# Fitting a helical minibinder to an ABC transporter ATPase

Let's begin with the surface our binder covers: a patchwork of helices, loops and a little strand, where hydrophobic side chains lie among charged ones. It belongs to the ATPase component of an ABC-type transporter from Corynebacterium.

Here is the target, possibly a single domain of that protein: MLSICAKIGYSTTIAEVEMNFRKGQTYGICGENGSGKSTLLRTLCGEIHPIDGYATIDDQSVTEPSSIGKIIKISTPEFYPDISIGEHFKILTKTTKVDYDDAIKRWNLEKLLEKSPNRVSSGQQQRSFLALQLGVKCDVIVLDEPERHLDSFWIRILSEELKDRAKSGTTVILASHSQEILKVCDEVISLERYLNANK

And here is our starting minibinder, 75 residues long: MKLLRLGYYFRLLSLIAIARRAQHEEFEEFVDELVKIYRDLIFNGDDDDEDDEEFAELLREAYEMAREILEEEDR

In silico complex, binder last:
């Protein structure tokens, strides 16, 4: 179980949160841009420390080195510049022994594999990035606006993928403005209710 | 399967995204060096916990540097 009881922010507290995320459940975090959604997600996945308090996965700090592989965060697409989209899949296959054939088919990436990431559209980058990160099993996935650059067809595929991952026991935590994605969440949390009065 | 090295892969991609968005040359150079160390760890490293722990400390240092950059961007 992933839990947080913390003051989040960088130098100044922007919110004081207490949240518990159960295995096999999907949670939507909603709020306006700049409300601290990304700060919350970075804190939950262990990329940054809270200002005060803690975040834990199975009673271990999310910032412990042993926790790094338990929580995968999906955010803005990023790729290594000198290799193809297909070569990214080969690196992860070597690291994880995961077979990406199904993910490549599901996200319609067969014709993109030989291309450099900088030679495809932003939507094609987003699909490739989602397939890379959603193709591996982990305890928790954390997604920051995963619908960006996707049309309604791909948003539906993403929504189905997230539902399938939760059914398999993965904890799903996402920040989204898409109603189609939010409607598959078991619970939706408004971050504004936790914001400090320091407007 | 090494879950730590899977986590390192995605953590490095997040750092690359921050570095490119922030356009901070010193941070970009540090992240580029981490990518080189990571590639060496995957292809030439033994299954030695000490090497993984050292890399995890470098990742933590990078995210501490990123904290200031992220704060500036979110203002």
């Amino acid at each position: 179980m992933l839990s947080i009881c913390a003051k989040i922010g960088y130098s100044t507290t922007i919110a004081e949160v207490e949240m518990n995320f159960r295995k096999g459940q999907t949670y939507g975090i909603c709020g306006e841009n700049g409300s601290g959604k990304s700060t919350l997600l970075r804190t939950l996945c262990g990329e940054i420390h809270p200002i005060d308090g803690y975040a834990t996965i199975d009673d271990q700090s999310v910032t412990e080195p042993s926790s790094i592989g338990k929580i995968i965060k999906i955010s803005t697409p990023e790729f290594y510049p000198d290799i193809s989209i297909g070569e990214h899949f080969k690196i992860l296959t070597k690291t994880t022994k995961v077979d990406y054939d199904d993910a490549i088919k599901r996200w319609n990436l067969e014709k993109l594999l030989e291309k450099s990431p900088n030679r495809v559209s932003s939507g094609q980058q987003q699909r490739s990035f989602l397939a890379l990160q959603l193709g591996v099993k982990c305890d928790v996935i954390v997604l920051d606006e995963p619908e960006r650059h996707l049309d309604s067809f791909w948003i539906r595929i993403l929504s189905e993928e997230l539902k399938d991952r939760a059914k398999s026991g993965t904890t799903v935590i996402l920040a989204s403005h898409s109603q189609e994605i939010l409607k598959v969440c078991d619970e939706v949390i408004s971050l504004e209710r936790y914001l400090n009065a320091n407007k | 399967m090494k879950l730590l090295r899977l986590g390192y892969y995605f953590r490095l991609l997040s750092l690359i995204a921050i570095a490119r968005r922030a356009q901070h040359e010193e941070f970009e150079e540090f992240v580029d060096e981490l990518v080189k160390i990571y590639r060496d760890l995957i292809f030439n490293g033994d299954d030695d916990d000490e090497d993984d722990e050292e890399f995890a400390e470098l990742l933590r240092e990078a995210y501490e540097m990123a904290r200031e950059i992220l704060e500036e961007e979110d203002r």

Every structure and outcome I describe is computed, and none is measured.

The binder's first helix lies against target residues including Glu47, Ile68, Glu78, Tyr80 and Leu92. Its second helix meets the target's Tyr80 and Lys94, and its third reaches the target's Tyr10 loop. In each round, a script makes substitutions in the current lead, our best design so far.

## Round 1: L13R+F43E

My guess, going by the prediction, is that L13R+F43E greatly weakens binding. In the lead, binder Leu13 rests against target Phe79 and Tyr80, and binder Phe43 against target Lys94. With both charged, the model finds no reliable placement. Lost hydrophobic contact is a plausible cause, though I can't divide the blame.

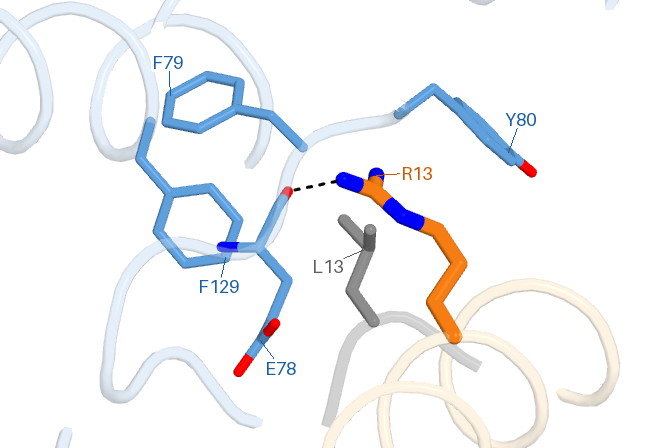
L13R beside target Glu78, Phe79, Tyr80 and Phe129, with the old side chain gray, the new one orange and the target's residues blue. Only one of the repeated predictions is pictured each time, with dashes for its possible hydrogen bonds; the text goes by what most predictions agree on, which may be fewer bonds.

## Round 2: Y38M+D74N

So here's the deal with Y38M+D74N: it is predicted to bind worse. Binder Tyr38 only grazes target Tyr80 and Thr95, while binder Asp74 hydrogen-bonds to target Tyr10. Neutral asparagine may accept that bond less well, but the variant's geometry is uncertain and either substitution could be responsible.

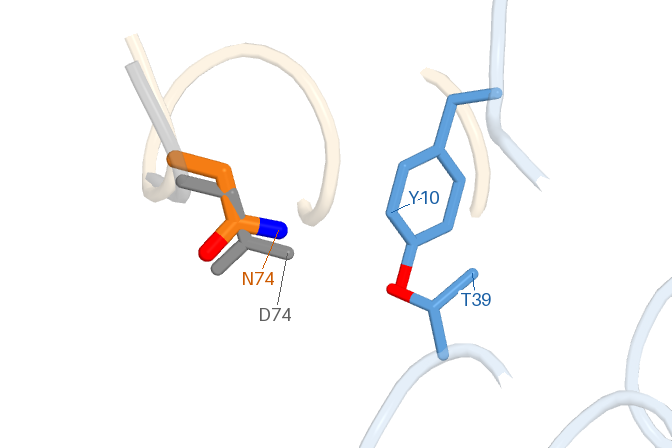
D74N near target Tyr10 and Thr39.

## Round 3: G7P

Relative to the current lead, G7P weakens the modelled association. Binder Gly7 sits in the first helix, just brushing target Ile68 and Gly69. I have no dependable structure for the variant, but proline lacks the backbone hydrogen a helix needs, so I suspect a distortion.

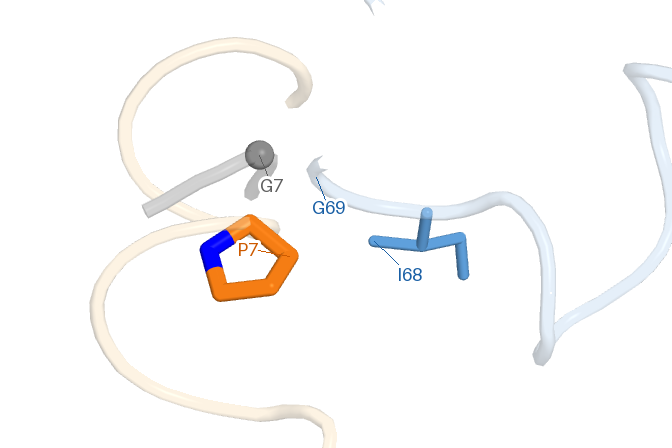
G7P next to target Ile68 and Gly69.

## Round 4: R20W

My reading of the model is that R20W weakens binding sharply. Binder Arg20, on the first helix, forms a salt bridge with target Glu78. Tryptophan offers bulk without charge, which may be why this variant finds no clear position on the target.

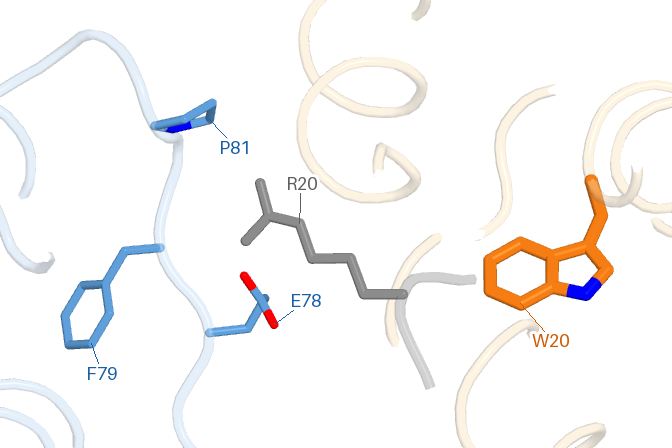
R20W laid onto the earlier design's pose, with target Glu78, Phe79 and Pro81.

## Round 5: Y9L

Here's the deal with Y9L: its predicted binding is much worse. On the first helix, binder Tyr9 nestles among target Tyr80, Ile91 and Leu92. Leucine is hydrophobic but shorter, and its contacts can't be assigned. I infer that this site needs the reach or flat face of a ring.

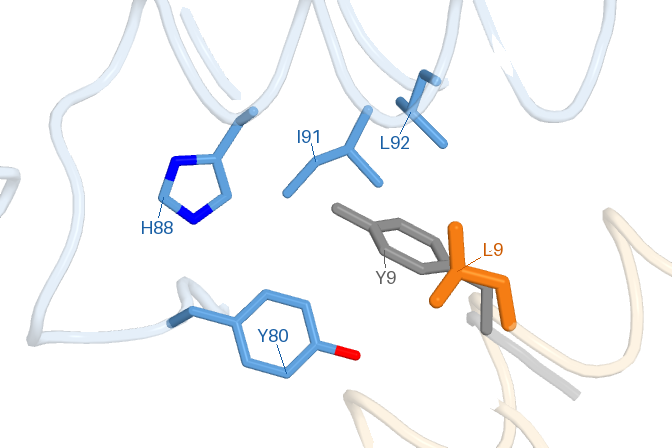
Y9L among target Tyr80, His88, Ile91 and Leu92.

## Round 6: I42Y

Against the current lead, I42Y greatly weakens the computed association. Binder Ile42, on the second helix, leans on target Lys94. A lysine's hydrocarbon stem suits a compact aliphatic neighbour, and tyrosine may be too large here, although the complex is too uncertain to show a clash.

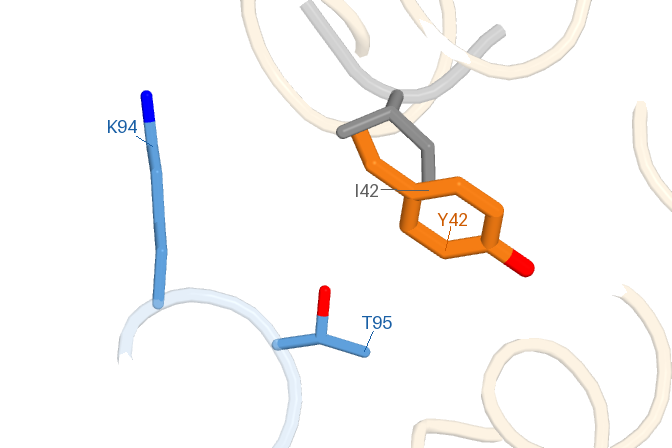
I42Y beside target Lys94 and Thr95.

## Round 7: Y8M+R20A

I expect from the model that Y8M+R20A weakens binding severely. Methionine replaces the binder ring that lies on target Ile68, alanine cannot keep the salt bridge to target Glu78, and no convincing arrangement emerges. That fits a need for binder Arg20, without clearing Y8M.

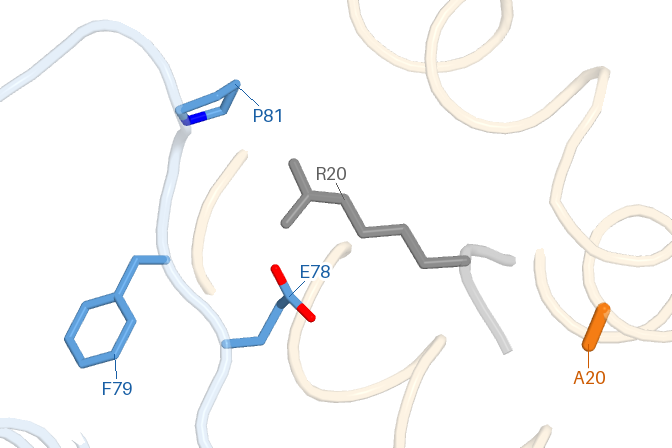
R20A superimposed on the earlier design's pose, with target Glu78, Phe79 and Pro81.

## Round 8: I42E+R67S

The story with I42E+R67S is far worse predicted binding. From the third helix, binder Arg67 hydrogen-bonds to the target backbone at Gly9, Tyr10 and His49, and serine is probably too short for that. Glutamate at binder position 42 could in principle pair with target Lys94, but there is no trustworthy pose to support it.

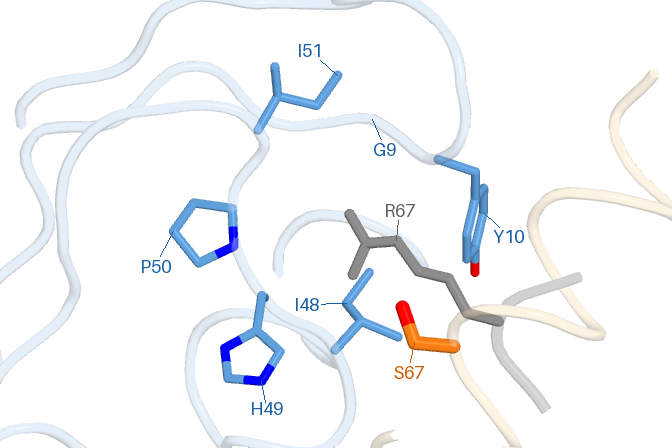
R67S with target Gly9, Tyr10 and Ile48 through Ile51.

## Round 9: Y9I+L12V

Compared with the current lead, still our starting design, Y9I+L12V makes the modelled association much weaker. Binder position 9 again loses its ring, while binder Leu12, which skims target Tyr80, shrinks. The new contacts are unclear. Both replacements are beta-branched, so the helix itself may also suffer.

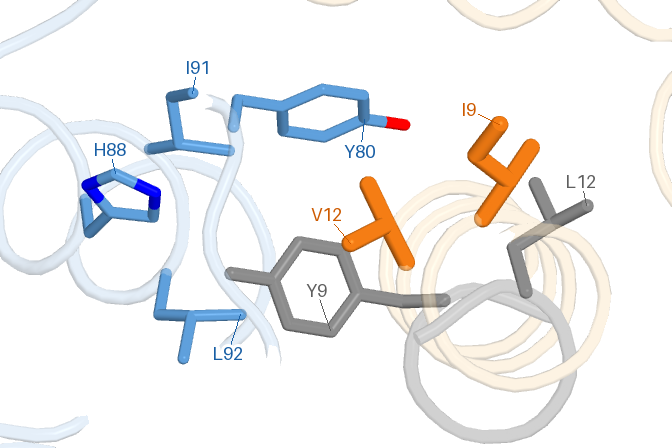
Y9I+L12V facing target Tyr80, His88, Ile91 and Leu92.

## Round 10: Y9F

My guess, from the computation, is that Y9F strengthens binding, and it becomes the current lead. Binder Phe9 keeps target Tyr80, Ile91 and Leu92 as neighbours, adds His88 and Leu132, and makes a backbone hydrogen bond with Tyr80. Elsewhere, binder Phe10 reaches target Leu132, and binder Glu64 hydrogen-bonds to target His49.

Taken with the leucine and isoleucine variants, this suggests a largely nonpolar pocket that wants an aromatic ring and seats it better without a hydroxyl.

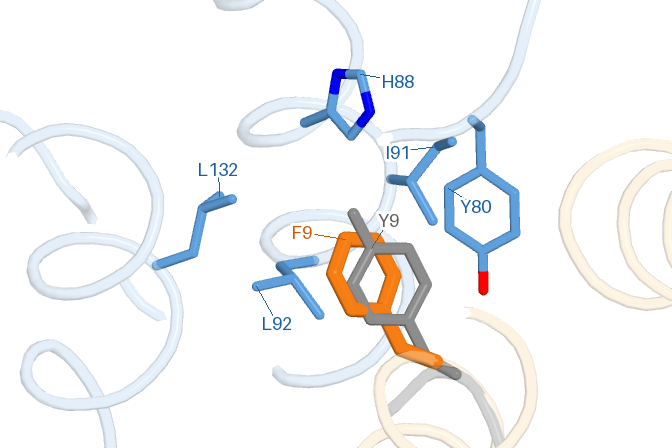
Y9F among target Tyr80, His88, Ile91, Leu92 and Leu132.

## Round 11: R39I+L70D

So here's the deal with R39I+L70D: it is computed to bind far worse. Binder Arg39 hydrogen-bonds to the backbone of target Pro81, whereas isoleucine merely brushes target Ile91. Binder Leu70 lies against target Tyr10 and Arg42, and aspartate hardly reaches either, despite the arginine's opposite charge. Binder Phe10 also trades target Leu132 for Val136, and binder Glu64 loses its hydrogen bond. Either substitution could account for the drop.

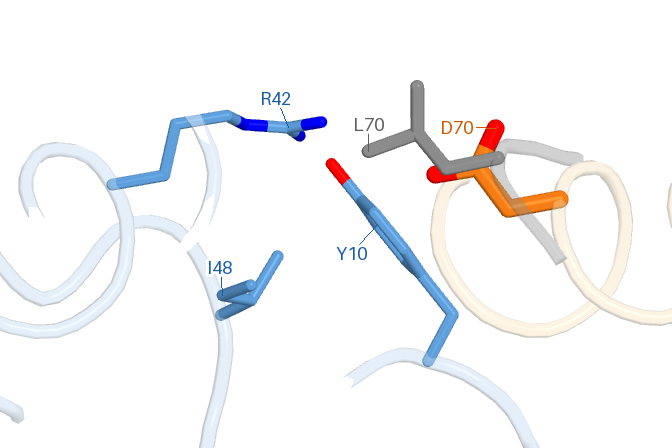
L70D near target Tyr10, Arg42 and Ile48.

## Round 12: V35N+R39G

Relative to the current lead, V35N+R39G greatly weakens the predicted association. Binder Val35, which touches target Tyr80, turns polar, and the arginine that bonds to target Pro81 disappears. The model cannot settle on a complex. Asparagine and glycine are also poor helix formers, which may loosen the second helix.

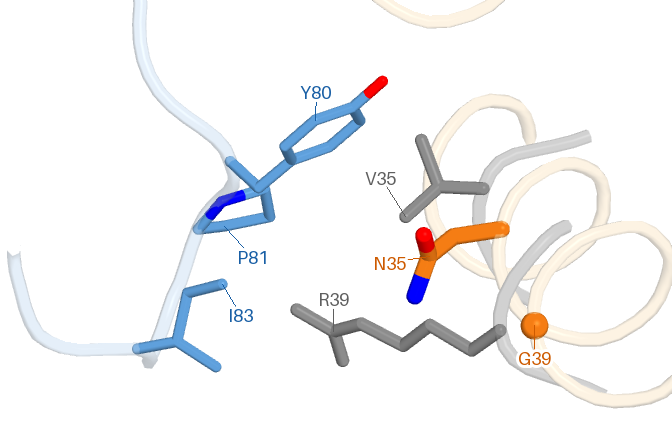
V35N+R39G laid onto the earlier design's pose, with target Tyr80, Pro81 and Ile83.

## Round 13: L4W+Y63R

My expectation from the model is that L4W+Y63R weakens binding a great deal. Binder Leu4 lightly touches target Pro65, Ser66 and Ile68, and binder Tyr63 rests on target Glu47. Tryptophan might fill space and arginine might pair with the glutamate, yet no reliable pose appears. The contacts don't explain this one.

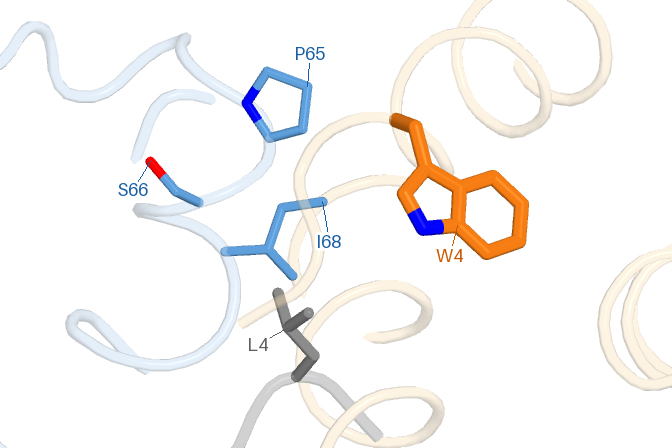
L4W superimposed on the earlier design's pose, with target Pro65, Ser66 and Ile68.

## Round 14: F10I+F43Y

Here's the story with F10I+F43Y: modelled binding is much worse. Binder Phe10 fits among target Ile72, Leu92, Leu132 and Gln133, and binder Phe43 meets target Ile91 and Lys94. Isoleucine may underfill the first site, or the hydroxyl may disturb the second. With the variant's placement unresolved, I can't tell.

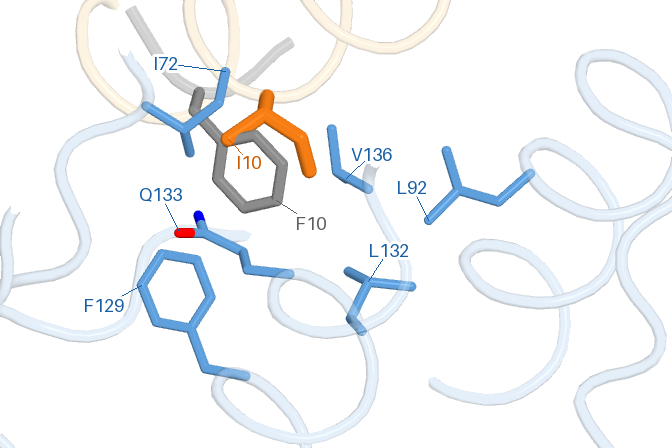
F10I among target Ile72, Leu92, Phe129, Leu132, Gln133 and Val136.

## Round 15: D32K+A56Y

Against the current lead, D32K+A56Y greatly strengthens the predicted association, so both substitutions join Y9F in the lead. On the binder's second helix, Asp32 has no lasting partner, but lysine lies against target Pro81. On the third, Ala56 scarcely reaches target Pro65 and Ile68, while tyrosine settles onto both.

Binder Leu4 also gains target Pro65, and binder Phe10 gains target Val136, although some contacts go, including binder Glu64's bond to target His49. Longer side chains probably cover nonpolar surface that was left open, but neither substitution is tested alone.

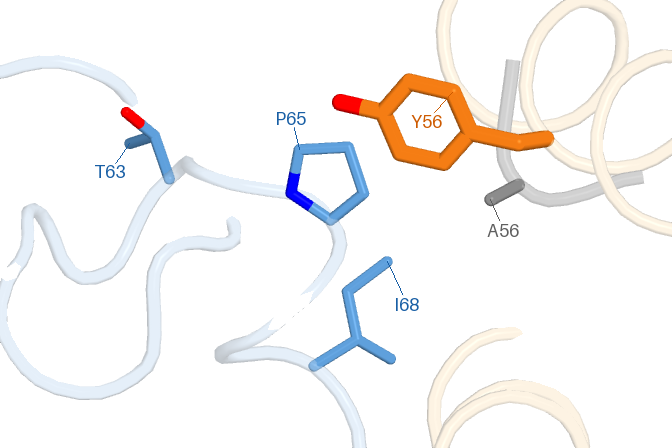
A56Y beside target Thr63, Pro65 and Ile68.

## Round 16: S14G

My guess, following the prediction, is that S14G weakens binding sharply. Binder Ser14 hydrogen-bonds to target Glu47, and glycine keeps no consistent contact. Binder Tyr38 also loses touch with target Ile91. The missing hydroxyl is a likely cause, perhaps along with a floppier first helix.

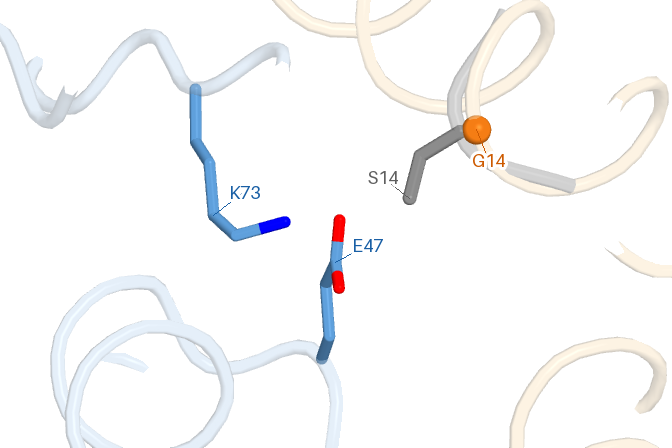
S14G near target Glu47 and Lys73.

## Round 17: L6A+F10L

So here's the deal with L6A+F10L: it is predicted to bind far worse. Binder Leu6 sits against target Thr96 and Val136, which alanine only grazes. Leucine at binder position 10 keeps target Ile72, Gln133 and Val136 but loses Leu132. Other contacts shift in both directions. I suspect the smaller side chains together leave this hydrophobic patch underfilled.

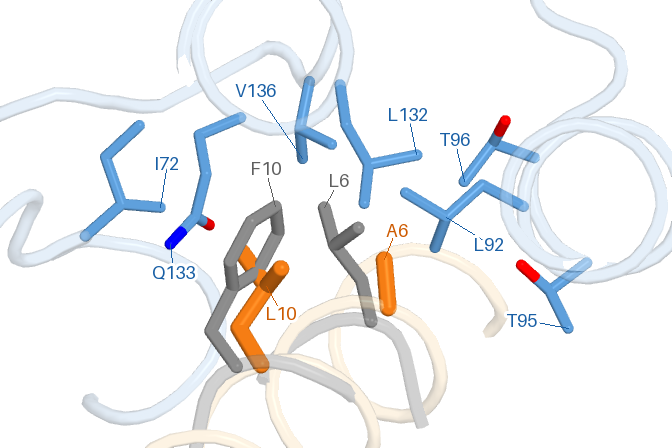
L6A+F10L with target Ile72, Leu92, Thr95, Thr96, Leu132, Gln133 and Val136.

## What this target wants

The best design overall carries Y9F+D32K+A56Y. It is predicted to bind far better than the start, with a well-defined modelled interface.

Here is its sequence: MKLLRLGYFFRLLSLIAIARRAQHEEFEEFVKELVKIYRDLIFNGDDDDEDDEEFYELLREAYEMAREILEEEDR

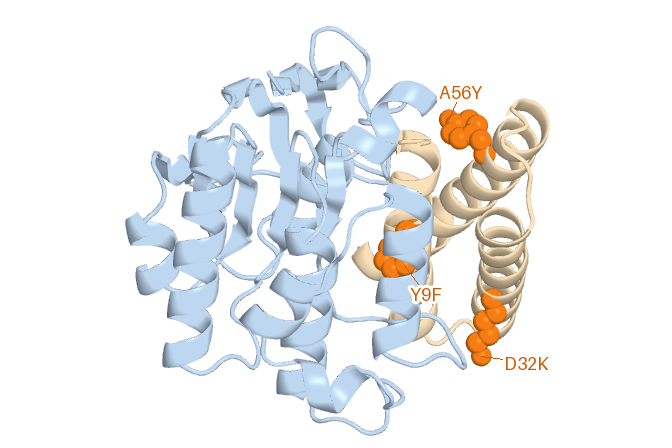
The whole final complex, with the target pale blue, the binder pale orange and the side chains of Y9F+D32K+A56Y as orange spheres.

The predictions favor a hydrophobic centre on the binder's first helix: Phe9 between target Tyr80 and Leu92, Phe10 against target Ile72 and Leu132, and leucines at binder positions 6 and 13. Around it they favor polar partners, with binder Ser14 meeting target Glu47, binder Arg20 meeting target Glu78, and binder Arg67 reaching the backbone around target Tyr10. At the edges, they favor binder Ile42 on target Lys94, and the pair of binder Lys32 and Tyr56 covering target Pro81, Pro65 and Ile68.

They disfavor proline or added glycine in the first helix, shrinking the central hydrophobic side chains, and putting charges in place of nonpolar contacts. The evidence is cleanest at binder positions 7, 9, 14, 20 and 42, each changed alone, so hold the lessons from paired substitutions more loosely.